# A helical minibinder against a Thermoprotei OB domain

The binder covered a patch of β-strands, their adjoining loops and a short stretch of helix on the transport-associated OB type 1 domain-containing protein from Thermoprotei. This surface mixed nonpolar side chains with acidic and basic ones, and the 63-residue minibinder lay against it with its first and third helices.

Target sequence: MPVRENIIDARFSGREVEFKVMGVNEPIRGLIDEVSRYEIGLRVKDKAYVIYRHAILTAKVEPTELHGFSAEQLNDTVINSEFIGSEIEIHLIDGSVVSGTLIKISKYEIGVKSGDEGLVIPKSSISYVVIVKTQ

Starting binder sequence: NEERVSELVEEINRLSRMLQDGEDPEETIAELQRLIGEGESMDVSGEFLAFLIFARRFVERAQ

All structures and outcomes described here were predicted by computation, and none was checked in an experiment. Each mutant was built on the running best, initially the starting design, and compared with it.

## The edges of helices 1 and 3

With I12Q/R61L, the modelled interface deteriorated sharply. Binder Ile12, in helix 1, had only grazed target Arg43, while binder Arg61, near the end of helix 3, had formed a salt bridge with target Glu72. The mutant could not be placed reliably on the target. Leucine removed a charge and glutamine may have disturbed the binder's own packing, but their effects could not be separated.

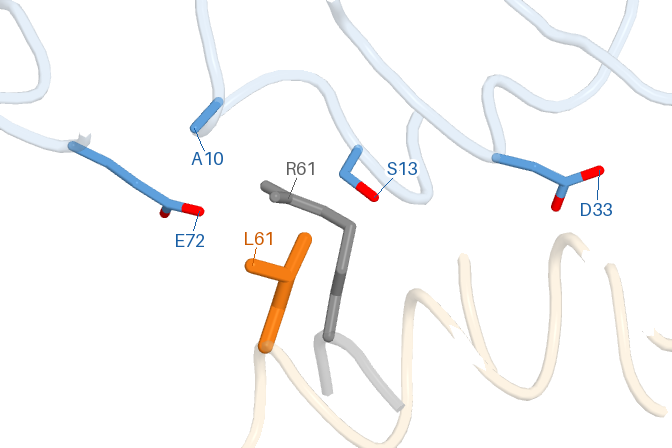
R61L, with the mutant laid onto the earlier design's pose, showing the old side chain in gray, the new one in orange, and target Ala10, Ser13, Asp33 and Glu72 in blue. Here and below, any dashes link polar atoms that lie close in one sampled model; some don't hold up in repeat predictions, and the text doesn't count them.

I53L, in helix 3, was expected to enhance affinity and became the running best. Both isoleucine and leucine rested against target Phe83, and binder Phe54 and Arg57 lost their contacts with target Val78, so the contacts did not explain the gain. Leucine, which lacks isoleucine's branch close to the backbone, may have sat more comfortably in the helix.

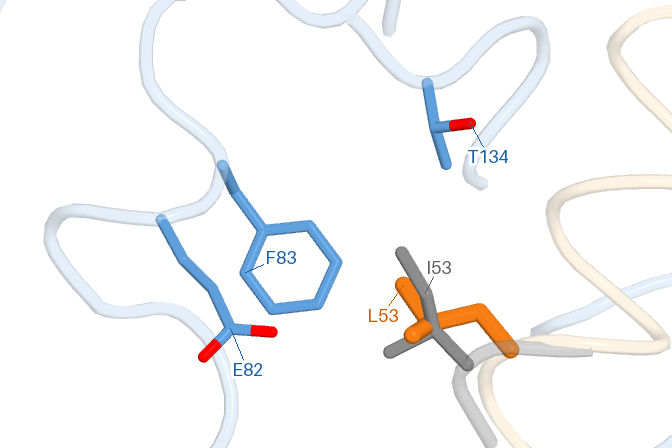
I53L beside target Glu82, Phe83 and Thr134.

L53F/R61P brought a large predicted loss. Phenylalanine kept position 53 against target Phe83. Binder Arg61 lay against target Glu34 in the running best, whereas proline found no lasting partner. Proline also lacks the backbone NH needed for helical hydrogen bonding, which made it the likelier cause, though this pair alone could not show that.

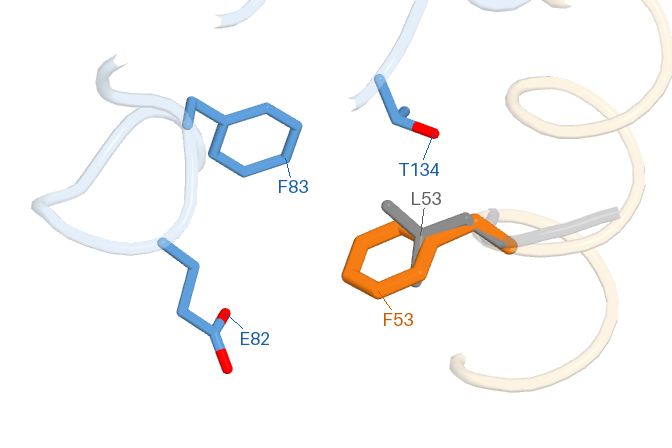
L53F with target Glu82, Phe83 and Thr134.

S6K left predicted affinity essentially unchanged and was not kept. Neither serine nor lysine at this early position of helix 1 made a persistent contact with the target. Binder Glu47 stopped packing against target Val132, with no evident cost.

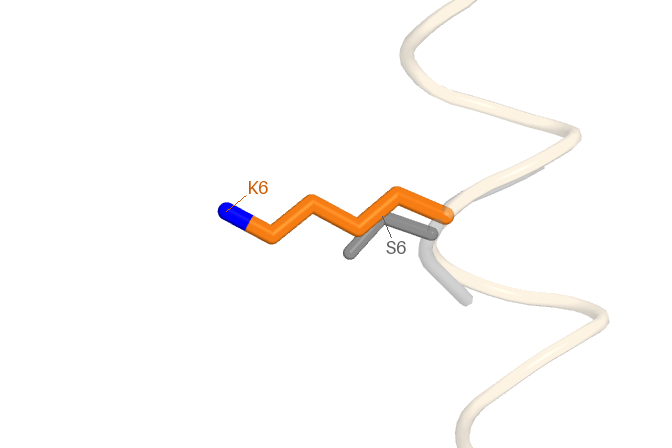
S6K, with no target residue near enough to be drawn.

I12W was expected to reduce affinity greatly. Tryptophan pressed against target Arg43, which isoleucine had hardly reached, and binder Phe48 and Phe51 gained contacts along target Lys45 to Lys47. However, binder Asn13 lost its hydrogen bonds to target Arg43 and the Lys45 backbone, and binder Phe54 left target Leu42. The bulky indole appeared to add packing at the expense of its neighbour's polar contacts.

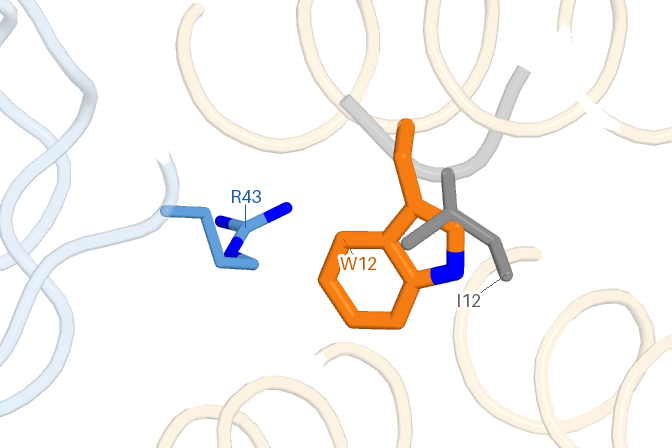
I12W next to target Arg43.

L53H produced neither a clear predicted gain nor a loss, so leucine stayed. Histidine remained against target Phe83 and added a hydrogen bond to target Glu82. Elsewhere, binder Gln20 bonded to the backbone of target Ser13, binder Asp21 paired with target Arg15, and binder Phe51 reached target Lys45, while binder Asn13 lost its bond to that lysine's backbone. The new polar contacts may only have repaid the cost of shedding water.

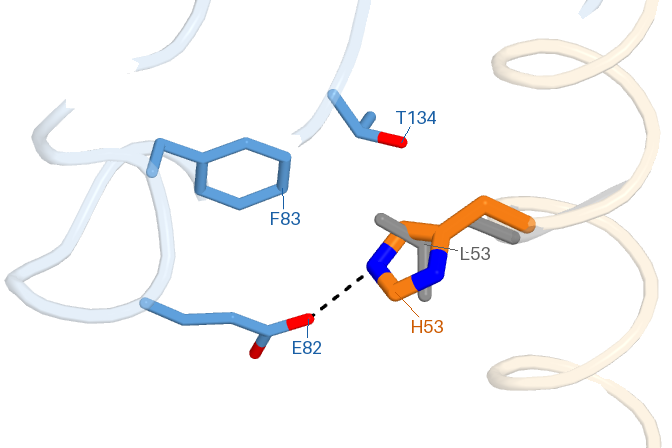
L53H alongside target Glu82, Phe83 and Thr134.

## The target strands around Asp33 and Arg43

A55Q, in helix 3, made the modelled interface deteriorate severely. Alanine's methyl group had sat against target Arg43, and with glutamine no dependable binding arrangement emerged. There was probably too little room for a longer side chain, even one able to hydrogen-bond with arginine.

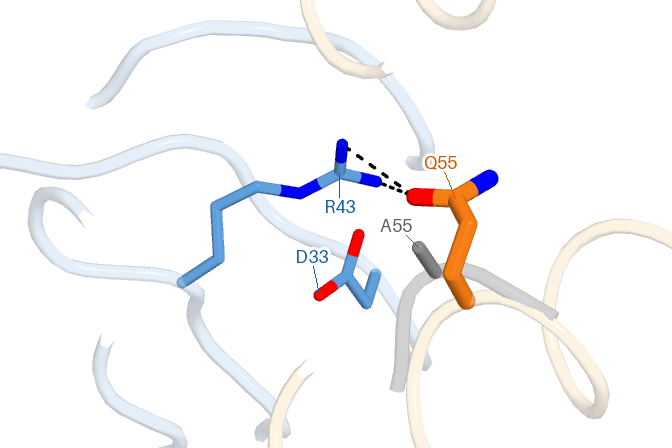
A55Q near target Asp33 and Arg43.

For F54N, the predicted loss was large. Binder Phe54, in the middle of helix 3, had nestled among target Asp33, Gly41, Leu42, Ala48, Val50, Phe83 and Ile131. The asparagine mutant's position on the target was uncertain. A small polar amide presumably could not fill this largely nonpolar site as the ring had.

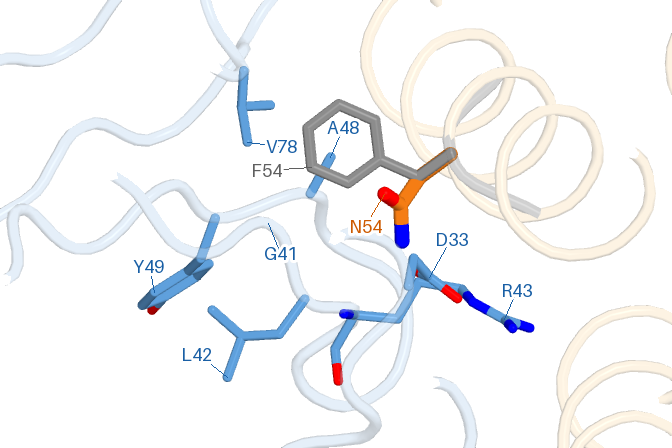
F54N, with the mutant laid onto the earlier design's pose, among target Asp33, Gly41, Leu42, Arg43, Ala48, Tyr49 and Val78.

R61P on its own was expected to reduce affinity steeply. Arginine's contact with target Glu34 disappeared, and proline offered nothing stable in its place. Proline was therefore enough to account for the L53F/R61P result, leaving the effect of L53F unknown. The cause could have been the missing arginine, a distorted end of helix 3, or both.

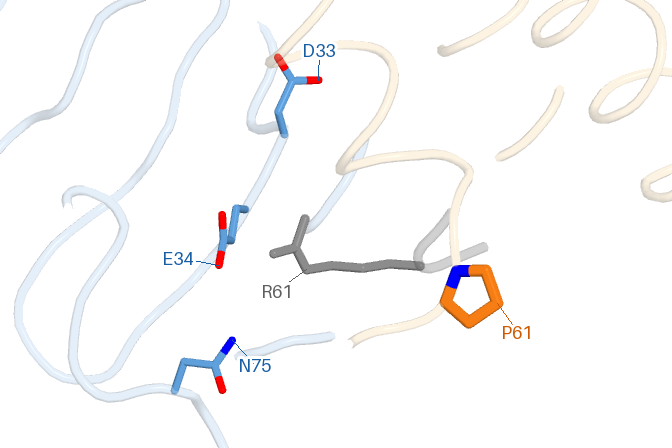
R61P with target Asp33, Glu34 and Asn75.

## The end of helix 1 and the aromatic face of helix 3

Q20A/L53Y improved the modelled interface, and both mutations passed into the running best. Binder Gln20 had lain against target Gly14 and Arg15, whereas alanine only brushed that stretch. Binder Tyr53 kept leucine's contact with target Phe83 and hydrogen-bonded to target Glu82. Binder Asp21 gained a salt bridge to target Arg15, and binder Phe48 and Phe51 reached target Asp46 and Lys45, respectively. Binder Asn13 lost its bond to the target Lys45 backbone, and binder Phe54 left target Ile131.

A ring tipped with a hydroxyl plausibly suited the adjacent aromatic and acidic target residues. Still, histidine had made similar contacts without a gain, and neither mutation was tried alone, so the credit stayed with the pair.

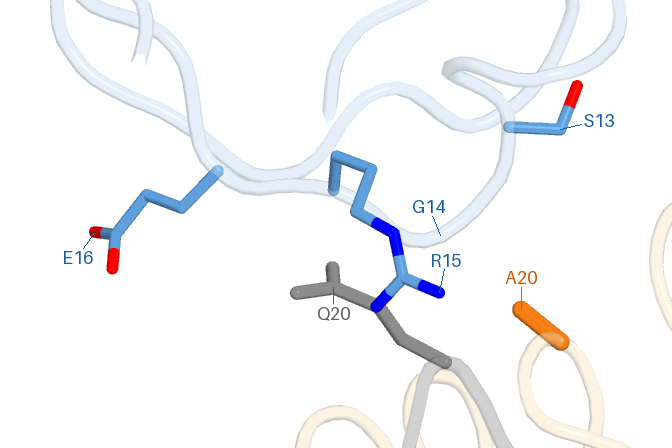
Q20A beside target Ser13, Gly14, Arg15 and Glu16.

F51V/R61I led to a heavy predicted loss. Binder Phe51 had spanned target Arg43, Lys45, Asp46 and Lys47, and valine no longer reached Lys45. In the running best, binder Arg61 formed salt bridges with target Asp33 and Glu34 and a hydrogen bond to the Asp33 backbone, whereas isoleucine merely touched Glu34. New contacts elsewhere, including binder Phe54 with target Tyr49 and Val78, did not compensate. Losing the ring, the charge or both could have been responsible.

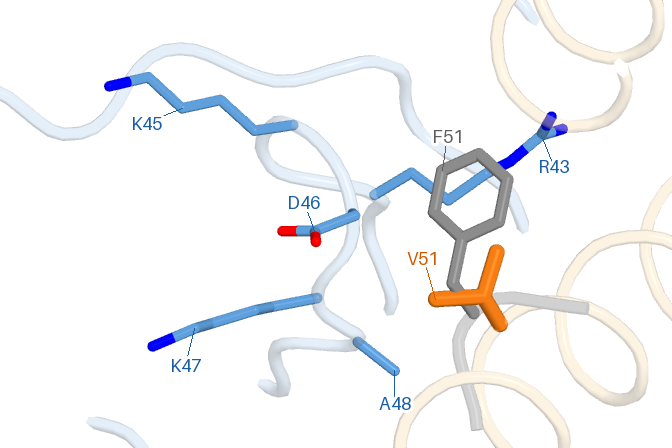
F51V among target Arg43, Lys45, Asp46, Lys47 and Ala48.

Under F58L, the modelled interface deteriorated markedly. Binder Phe58, a helical turn beyond Phe54, had covered target Ser13, Gly14 and Asp33. Leucine missed Gly14, although binder Phe54 regained target Ile131. Glycine leaves its backbone exposed, and a flat ring probably covered that surface better than a shorter, branched side chain.

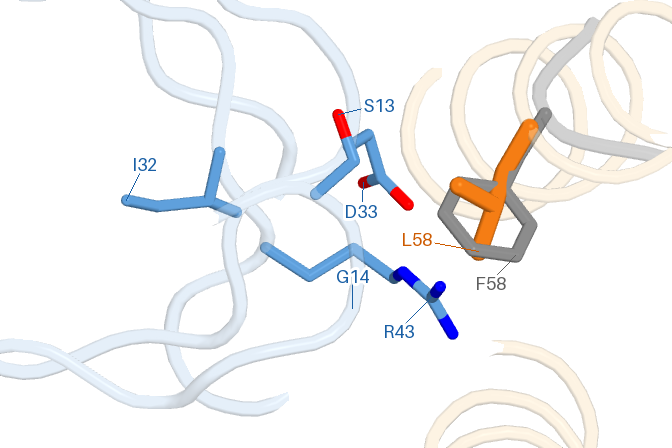
F58L with target Ser13, Gly14, Ile32, Asp33 and Arg43.

D21L, at the end of helix 1, was expected to reduce affinity. Aspartate had formed a salt bridge with target Arg15, and leucine made no consistent contact with the target. This suggested that the charge pair was useful even at the rim of the interface.

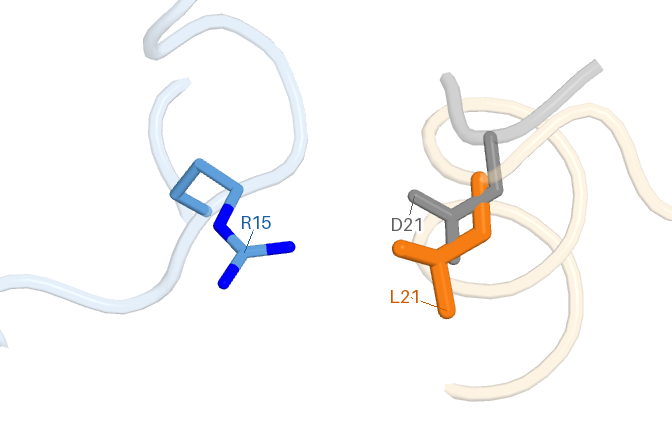
D21L near target Arg15.

## The start of helix 3 and the middle of helix 1

E47Q resulted in a large predicted loss. Glutamine preserved the backbone-to-backbone hydrogen bond with target Val132 and the contact with target Lys47, and it added a hydrogen bond to target Asp46. However, it no longer packed against Val132, and binder Phe48 and Phe51 lost target Asp46 and Lys47, respectively. Since the two side chains are nearly the same size, the negative charge beside the target lysine probably mattered.

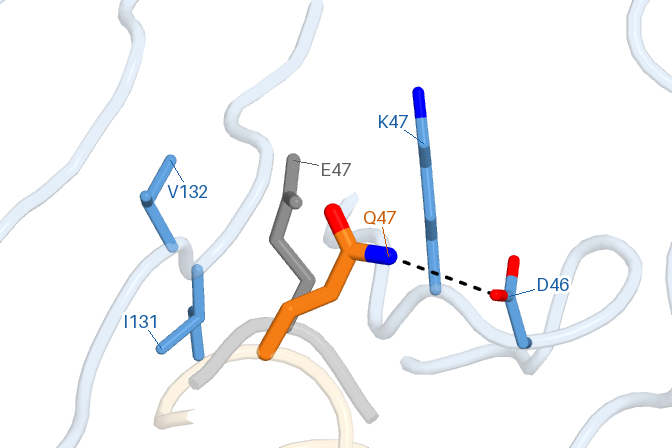
E47Q with target Asp46, Lys47, Ile131 and Val132.

With N13W/A50Y, affinity was expected to fall sharply. Tryptophan gave up binder Asn13's hydrogen bond to target Arg43, instead spreading over target Glu16, Gly30 and Leu31 and bonding to the Lys45 backbone. Binder Ala50 had touched only target Ile131, while tyrosine also reached target Phe83, Lys133 and Thr134 and hydrogen-bonded to Ser86. Binder Phe48 lost target Asp46. Despite the wider contact, either large ring may have kept the helices from seating properly.

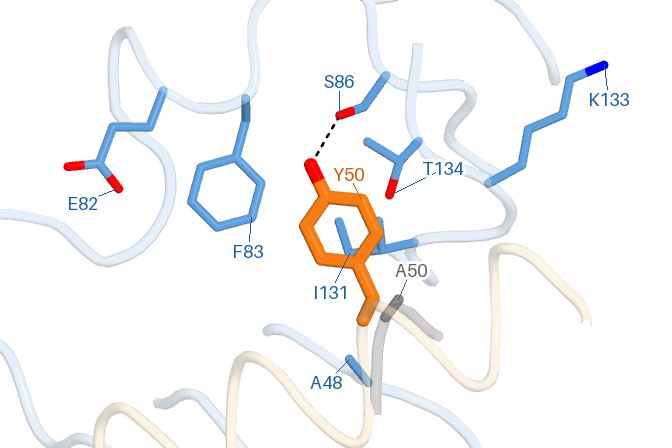
A50Y among target Ala48, Glu82, Phe83, Ser86, Ile131, Lys133 and Thr134.

R17L, in helix 1, gave a predicted loss. Arginine had only skimmed target Gly14, Arg15 and Leu31, whereas leucine settled against Leu31, so the contacts offered no clear explanation. Arginine had paired with target Glu16 in the starting design, and some longer-range attraction may have been lost.

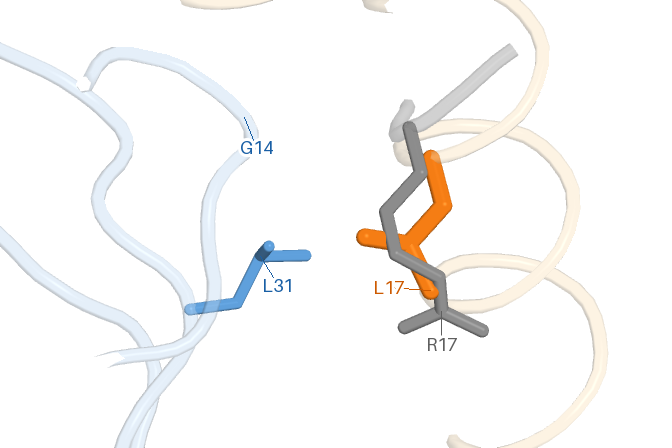
R17L beside target Gly14 and Leu31.

F48Y caused the modelled interface to deteriorate greatly. Binder Phe48, early in helix 3, had leaned on target Asp46, but tyrosine did not stay in contact with the target. Binder Phe51 also lost target Lys47, and binder Asn13 traded its contact with target Leu31 for a bond to the Lys45 backbone. The added hydroxyl may have fitted poorly and shifted the nearby packing.

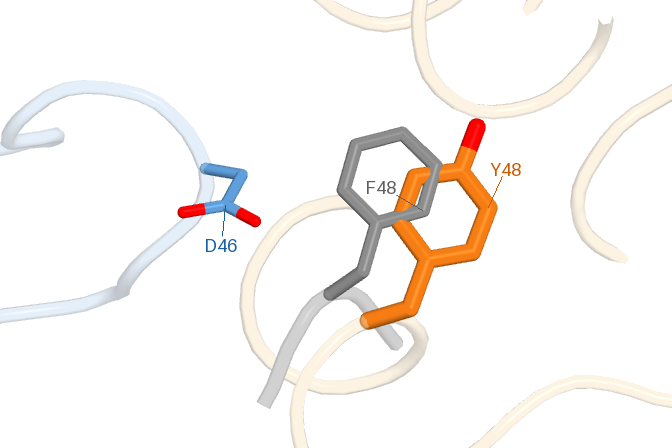
F48Y next to target Asp46.

A50I was expected to reduce affinity substantially. Isoleucine kept alanine's contact with target Ile131 and extended to Lys133 and Thr134, while binder Phe54 gained target Val78 and Ile131. Meanwhile, binder Phe48 lost target Asp46, and binder Phe51 lost target Lys45 and Lys47. Extra bulk here seemed to lever helix 3 away from that part of the target, a reading also consistent with N13W/A50Y.

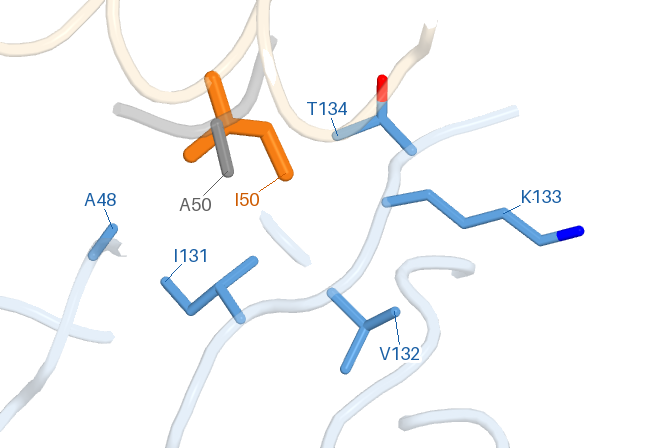
A50I with target Ala48, Ile131, Val132, Lys133 and Thr134.

G46N yielded a predicted gain and joined the running best. At the start of helix 3, glycine had scarcely met target Val132 and Lys133, whereas asparagine rested against Lys133. Binder Phe54 also regained target Ile131, though that had happened in several poorer mutants too. The likelier explanation was that a modest polar side chain added contact at an exposed edge without displacing its neighbours.

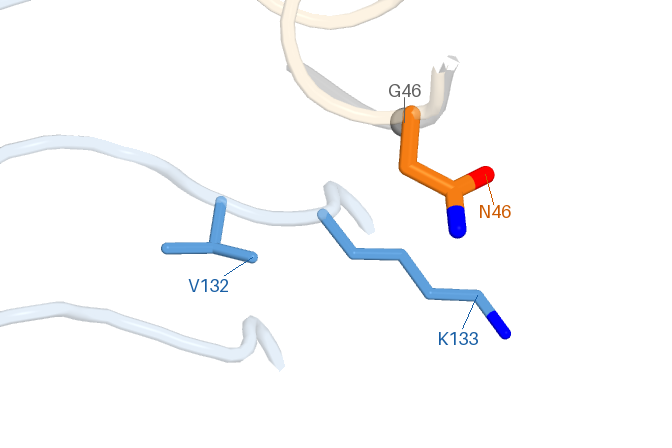
G46N beside target Val132 and Lys133.

## The whole interface

The best design overall differed from the start by Q20A/G46N/I53Y. It showed a large predicted gain over the starting design, and its interface was modelled with confidence.

Final binder sequence: NEERVSELVEEINRLSRMLADGEDPEETIAELQRLIGEGESMDVSNEFLAFLYFARRFVERAQ

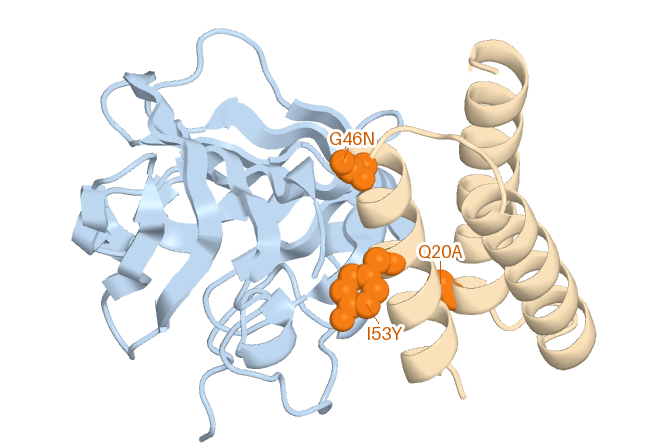
The final complex, with the target in pale blue, the binder in pale orange and the side chains that differ from the start as orange spheres.

The predictions favored an aromatic face on helix 3. Binder Phe54 filled the site around target Leu42, Val50 and Ile131, binder Phe58 covered target Gly14, and binder Phe48 and Phe51 lay along the target loop around Asp46. Position 53 accepted several side chains against target Phe83. The best design had tyrosine there, bonded to target Glu82 and introduced together with alanine at position 20. Asparagine was preferred to glycine at position 46, beside target Lys133.

Around that face, the favored designs matched the target's charges. Binder Arg57 and Arg61 met the acidic group of target Asp33, Glu34 and Glu82, while binder Asp21 and Glu47 faced target Arg15 and Lys47, respectively. Binder Asn13 and Ser16 hydrogen-bonded to target Arg43, although their roles, like that of binder Arg57, were never isolated by mutation.

The predictions argued against enlarging binder Ala50 or Ala55, placing tryptophan at position 12 or proline at 61, and adding a hydroxyl to Phe48. They also disfavored smaller replacements for binder Phe54 and Phe58, and neutral ones for Arg17, Asp21 and Glu47. Touching more of the target was often no advantage: the models favored small residues where space appeared tight, aromatic rings across the centre and complementary polar groups at the rim.